Designing a minibinder for restriction endonuclease subunit S

How can one small protein cover a surface that is greasy in some places and charged in others? This site on restriction endonuclease subunit S, from Bacillota, combines leucine-rich helices with strands and loops bearing arginine, lysine and glutamate. A binder has to shield nonpolar groups from water without burying charges that lack a partner.

Every structure and binding effect described here is predicted by computation, and none is measured.

Target sequence: MAKYEDPVETPHGGYIRLGIRSHAKGTFHEYVEPGHELETAKMHRVATNKLIFNITFAWEHAVAIANENDAGKLVSHRFPQFTLLESLRPEFLKYVILDEGFHHNLYLASPGGAGRNRVLKIEEALDYPIYYPSLEEQHKIGGLLNKLNDLITLHQRKLDKLKIIKKSFLEKMFV

Starting binder, 79 residues: RDDDDDDEDEREERRFRRRDDEDEREREFQEFQNEVKAKAFKKLLEAAGKNGGSLDEEEGEKIIEEVLKKAIPKLLAAL

Here is the predicted structure of the unmutated complex.
């Protein structure tokens, strides 16, 4: 994988930052108000389908594959991005990064310092061997896992709606 | 001290990360989803490896069905 950079001067009229959730829970966005900018002179634009880390919290599994909604958001130099090999698809890699072996490698590549959080050593993190099948097989596996993800999400949404209905019904019974 | 030179940025990155991780219920659901998907991924890779790097589609669908079947009762038990 090759480091990707798209640097810009840090905006001072407000901008939208990309964050990465711990435990491989994906990305999020937040507006940075004027006057709250990072001190760095440069930030980096996020591009779709890049492997991205928060190096400060990678040991807690803060890693993601940037999606189209992340494109154009800004990150500091602590969020390095990497262009994937042509043989490795983002739709497959996004499930590779969920594996405990991948997480454990990030932990091992993040040595502790006295009184500080662990910071990822990128070279060590990228030495992790990833088995990946042909592009056709990556597509099949990614497709099956996308289907599973959609089904789990659908069931969870149904459960959440039922809990809201149950709560509303109980409240009316006690009025 | 091995890495002091970005203390302000590091403090800001800590604060920024923490803001989105504080909903315990949402965190628990996302962790559950990731566990289910990671388990399925390992099973699919193992099946493909046993079949010479090519996943049999019928076996792949059976793996997804098995994993989902085990996940649904845990979702329902939260009700």
């Amino acid at each position: 994988m090759a480091k990707y950079e798209d640097p810009v001067e840090t905006p001072h009229g407000g901008y939208i930052r990309l964050g990465i959730r711990s435990h491989a829970k994906g990305t999020f966005h937040e507006y940075v108000e004027p006057g709250h900018e990072l001190e760095t002179a440069k930030m980096h634009r996020v591009a779709t389908n890049k492997l991205i880390f928060n190096i400060t919290f990678a040991w807690e599994h803060a890693v993601a594959i940037a999606n189209e909604n992340d494109a154009g958001k800004l990150v500091s130099h602590r969020f390095p991005q990497f262009t994937l090999l042509e043989s490795l698809r983002p739709e497959f890699l996004k499930y590779v990064i969920l594996d405990e072996g991948f997480h454990h490698n990030l932990y091992l590549a993040s040595p502790g310092g006295a009184g500080r959080n662990r910071v990822l050593k990128i070279e060590e993190a990228l030495d992790y061997p990833i088995y990946y099948p042909s592009l056709e097989e990556q597509h099949k596996i990614g497709g099956l896992l996308n289907k599973l993800n959609d089904l789990i999400t659908l069931h969870q949404r149904k459960l959440d709606k039922l809990k809201i209905i149950k709560k509303s019904f109980l409240e009316k019974m006690f009025v | 001290r091995d890495d002091d030179d970005d203390d302000e940025d590091e403090r800001e990155e800590r604060r920024f990360r923490r803001r989105d991780d504080e909903d315990e219920r949402e965190r628990e659901f996302q962790e559950f989803q990731n566990e289910v998907k990671a388990k399925a991924f390992k099973k699919l890779l193992e099946a493909a490896g046993k079949n010479g790097g090519s996943l049999d589609e019928e076996e792949g669908e059976k793996i997804i069905e098995e994993v989902l079947k085990k996940a649904i009762p845990k979702l329902l038990a939260a009700l």

Each step is compared with the parent, the best design so far, and its substitutions carry forward only if it ranks better. Substituted residues belong to the binder, and the partners they touch belong to the target.

Q: Ile72 rests against the target's His155, and Leu79 against Leu159. What comes of Ile72 to Lys with Leu79 to Val?

A: The pair is predicted to be neutral. Lys72 only grazes His155, while Val79 still reaches Leu159, so this end of the binder seems to have some latitude.

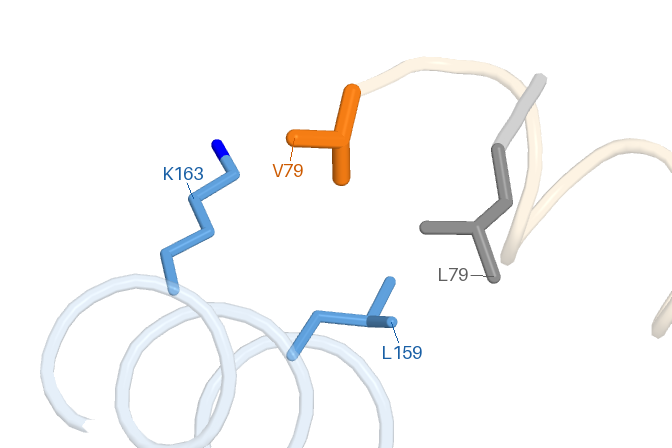
Leu79 to Val near target Leu159 and Lys163, with the old side chain gray, the new one orange and target residues blue. These views use one predicted model apiece and draw its polar contacts as dashes; the text follows the consensus of the predictions, so the two can differ.

Q: Asp6 makes a salt bridge and a backbone hydrogen bond to Arg78, and Gln30 touches Lys25. How do Asp6 to Glu and Gln30 to Met fare?

A: The ranking hardly moves. Met30 keeps the Lys25 contact, but Glu6 largely lets go of Arg78, suggesting that this bridge contributes little.

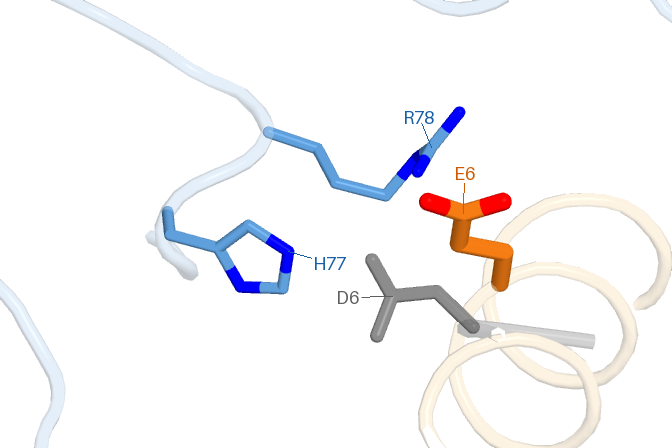
Asp6 to Glu beside target His77 and Arg78.

Q: Asp2, near the amino terminus, has no lasting partner. Does Asp2 to His matter?

A: The calculation is indifferent. His2 finds no partner either, which probably explains why.

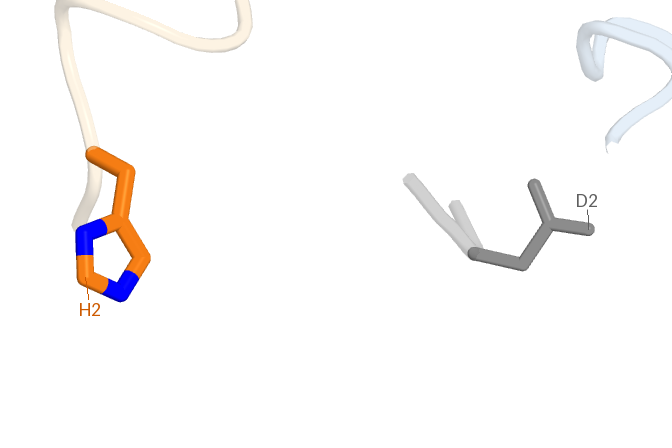
Asp2 to His, with no target residue close enough to draw.

Q: Lys37, in the second helix, lies against Tyr95 and Leu98 and hydrogen-bonds to Asn149. What about Lys37 to Trp?

A: It ranks far worse. The binder can no longer be placed reliably, so its contacts cannot be read. A rigid indole may be too bulky for the space a slender lysine occupies.

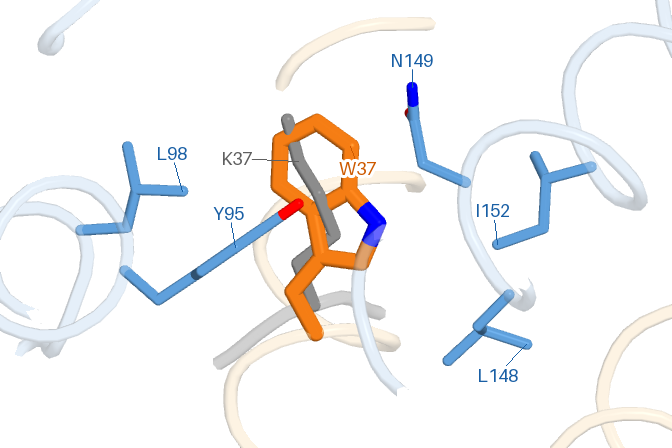
Lys37 to Trp among target Tyr95, Leu98 and Asn149.

Q: Among those same neighbors, what does Lys37 to Arg do?

A: It is expected to reduce affinity. Arg37 retains Tyr95 and the bond to Asn149 but loses Leu98. Since the charge is unchanged, the broad guanidinium group is the likely misfit.

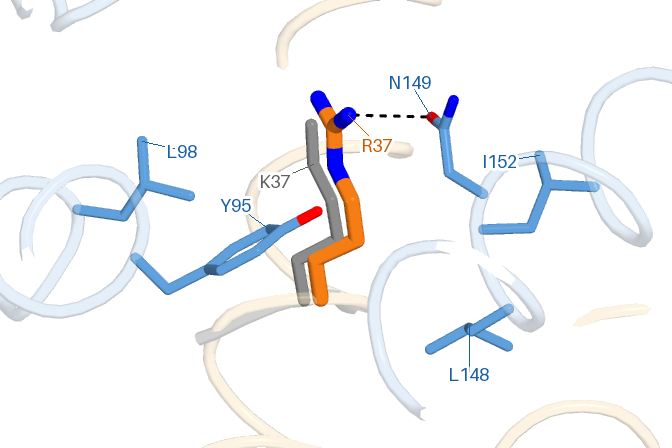
Lys37 to Arg among target Tyr95, Leu98 and Asn149.

Q: Ser54, in a loop, hydrogen-bonds to Glu137. How does Ser54 to Lys compare?

A: It ranks better and becomes the parent. Lys54 lies against Glu137, and attraction between opposite charges may outweigh the lost hydrogen bond, although no salt bridge appears.

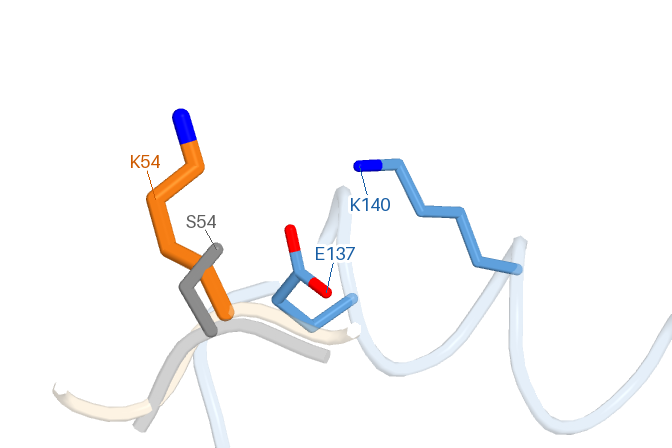
Ser54 to Lys near target Glu137 and Lys140.

Q: Phe16 touches Arg17, Phe28 and Glu30; Leu44 touches Ile141, Leu144 and Leu145; Lys54 meets Glu137; and Leu68 covers Leu148 and Leu151. What follows from Phe16 to Trp, Leu44 to Ile, Lys54 to His and Leu68 to Lys together?

A: The set is disfavored by the calculation. Trp16 now touches Arg21 and Phe28, Ile44 keeps the same neighbors, His54 hydrogen-bonds to Glu137, and Lys68 nearly loses both leucines. Putting a charge on that nonpolar patch is a plausible cause, but this step cannot isolate it.

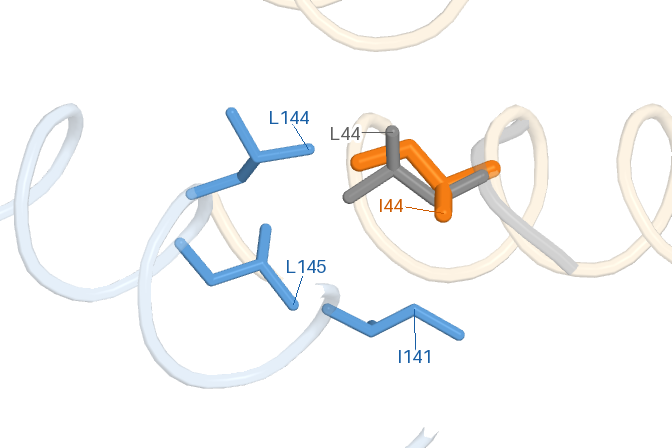
Leu44 to Ile against target Ile141, Leu144 and Leu145.

Q: Glu13, in the first helix, forms a salt bridge with the target's Arg17 and touches Phe79. What is the effect of Glu13 to Leu?

A: It ranks level with the parent. Leu13 settles against Phe57 instead, perhaps trading one modest interaction for another.

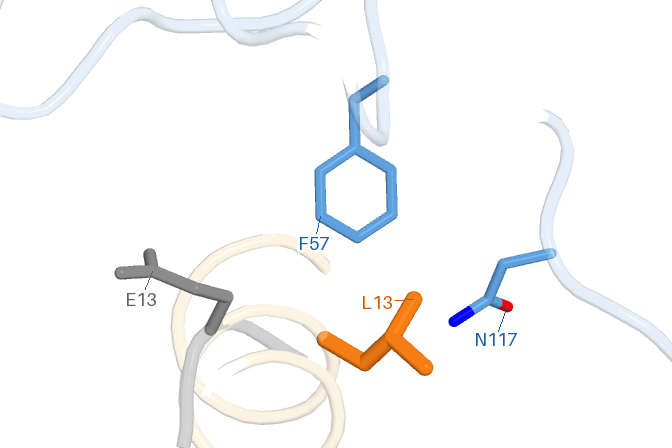
Glu13 to Leu near target Phe57 and Asn117.

Q: The loop residue Glu22 forms a salt bridge with Lys25. What happens when Glu22 to Arg reverses its charge?

A: Predicted affinity is essentially unchanged. Arg22 has no stable contact, so the bridge was probably worth little, as is common for ion pairs exposed to water.

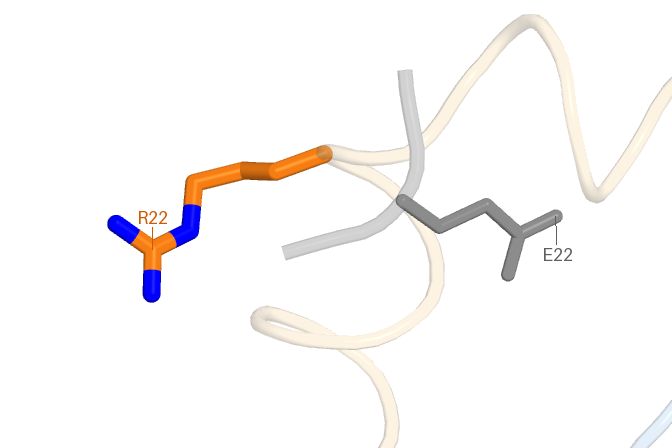
Glu22 to Arg, with no target residue in drawing range.

Q: Gln33, in the second helix, touches Ile152 and hydrogen-bonds to Thr153. Where does Gln33 to Met rank?

A: Roughly alongside the parent. Met33 gives up the bond but lies against Asn149 and Ile152, and that packing may compensate.

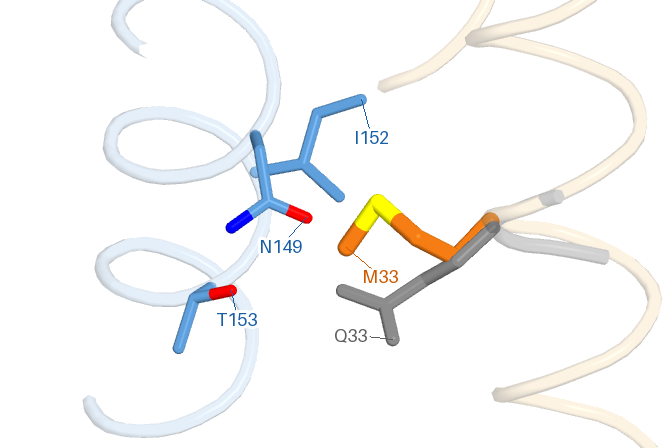
Gln33 to Met beside target Asn149, Ile152 and Thr153.

Q: Leu76, in the third helix, rests against Leu159. What should we expect of Leu76 to Glu?

A: The substitution is predicted to be beneficial and is kept. Glu76 still touches Leu159, and the binder's Leu75 gains contact with His155. The helix may sit more comfortably, though the contacts do not clearly explain the gain.

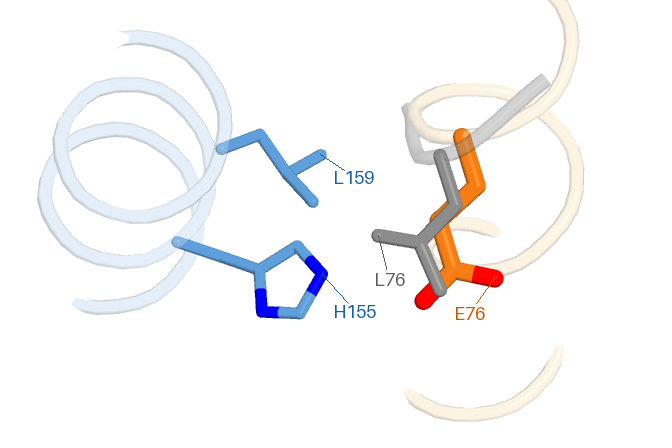
Leu76 to Glu near target His155 and Leu159.

Q: With Leu75 now against His155, what does Leu75 to Lys bring?

A: A worse ranking. Lys75 leaves His155 and merely brushes Gln156 and Leu159, which suggests that the leucine supplies useful nonpolar packing.

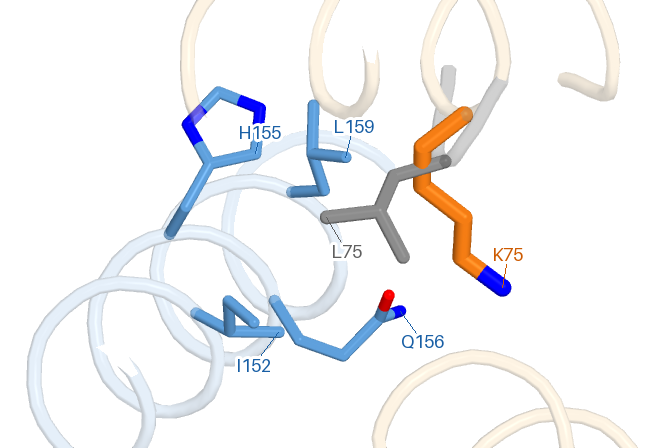
Leu75 to Lys near target His155, Gln156 and Leu159.

Q: Asp20, in a loop, forms a salt bridge with Arg21. How is Asp20 to Lys received?

A: It comes out neutral in the calculation. Lys20 makes no lasting contact, so this loop bridge also looks dispensable.

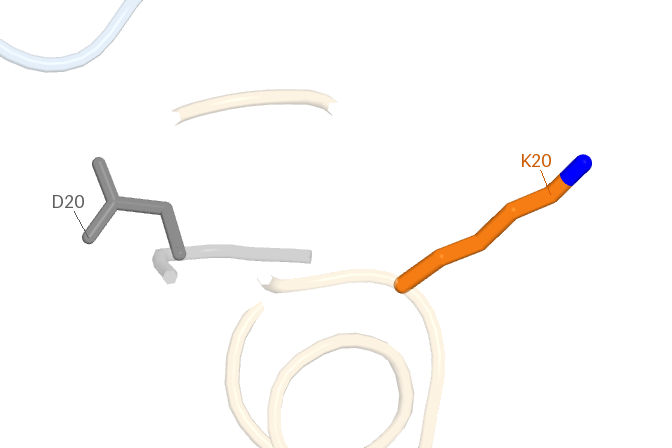
Asp20 to Lys, with no target residue near enough to show.

Q: Gln33 hydrogen-bonds to Asn149 and Thr153 and touches Ile152, while Leu44 sits among Ile141, Leu144 and Leu145. What do Gln33 to Lys and Leu44 to Trp do?

A: Together they are predicted to be strongly deleterious. Lys33 keeps the same neighbors, but Trp44 loses both leucines, touching Glu137 and Ile141, and the binder shifts on the target. Crowding by tryptophan is the likelier cause, though neither substitution is tested alone.

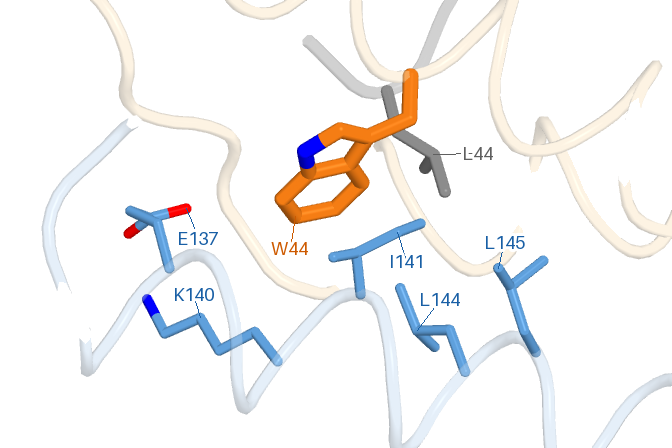
Leu44 to Trp among target Glu137, Ile141, Leu144 and Leu145.

Q: Glu31 touches His23, and the terminal Leu79 touches Leu159. What about Glu31 to Asp with Leu79 to Gln?

A: The calculation favors the pair, and both carry forward. Asp31 forms a salt bridge with Lys25. Gln79 keeps Leu159 while hydrogen-bonding to Gln156 and Lys163, and the binder's Leu75 extends its reach to Gln156 and Leu159. Better polar pairing at either position could account for the gain.

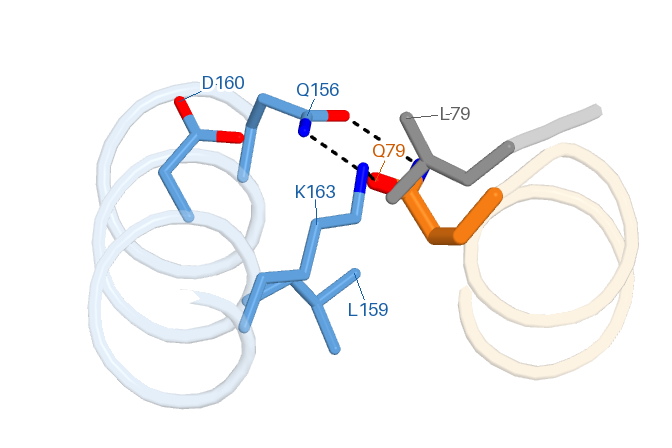
Leu79 to Gln near target Gln156, Leu159 and Lys163.

Q: In this parent Glu22 has no steady partner, Gln30 hydrogen-bonds to Arg21, Gln33 bonds to Asn149 and Thr153, and Lys37 meets Tyr95, Leu98 and Asn149. How do Glu22 to Leu, Gln30 to Met, Gln33 to Lys and Lys37 to Leu fare together?

A: They are expected to enhance affinity, and all are kept. Leu22 touches Arg21 and Lys25, Met30 touches Lys25, and Lys33 hydrogen-bonds to Asn149 and Thr153. Leu37 forgoes the lysine's hydrogen bond but keeps its neighbors and adds Leu148. Leucine plausibly fits where the larger tryptophan and arginine do not, while Lys33 satisfies Asn149, but no single substitution can claim the credit.

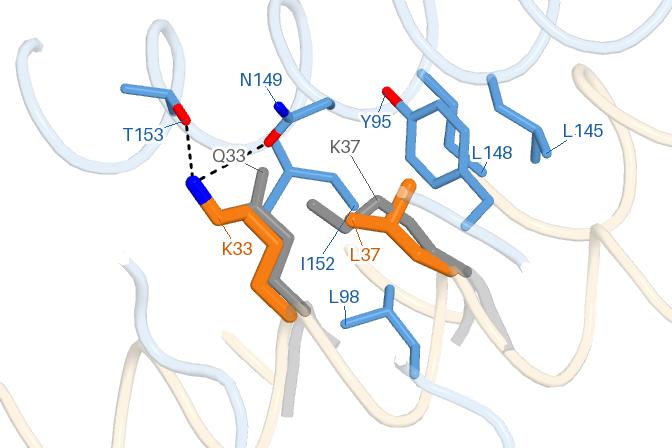
Lys37 to Leu and Gln33 to Lys among target Tyr95, Leu98, Leu148, Asn149 and Thr153.

That design is the best overall and ranks far better than the start, with a confidently predicted interface. Its new residues are Leu22, Met30, Asp31, Lys33, Leu37, Lys54, Glu76 and Gln79.

Final binder: RDDDDDDEDEREERRFRRRDDLDEREREFMDFKNEVLAKAFKKLLEAAGKNGGKLDEEEGEKIIEEVLKKAIPKLEAAQ

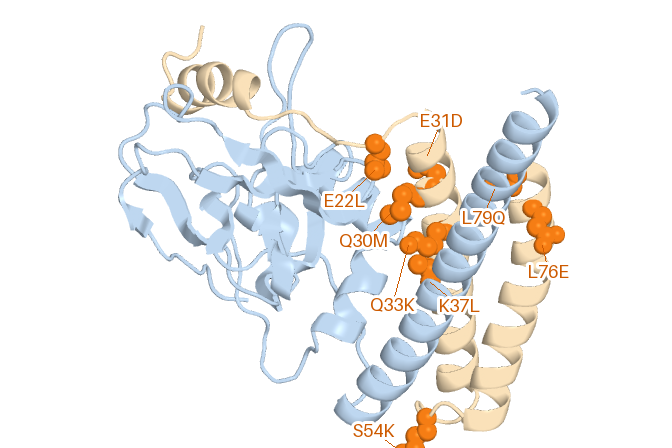
The final complex, with the target pale blue, the binder pale orange and side chains that differ from the start as orange spheres.

What, then, does this target want? The predictions favor a nonpolar strip laid along its helices. Binder positions 37, 44, 68 and 75 hold leucine in the best design. The untested Phe41 and Ile64 add to that strip, the first against the target's Phe92 and Tyr95 and the second against Leu144 and Leu148.

Around the strip, the favored designs match polar groups to the target: Lys54 beside Glu137, Asp31 with Lys25, Lys33 with Asn149 and Thr153, Glu76 with His155, and Gln79 with Gln156 and Lys163. Individual salt bridges from binder positions 6, 13, 20 and 22 appear to matter little.

The predictions argue against tryptophan or arginine at binder position 37 and lysine at 75. They also caution against tryptophan at 44 and lysine at 68, less firmly because each comes with other substitutions. Overall, they favor medium-sized nonpolar side chains at these positions, with charges and hydrogen bonds placed along the rim.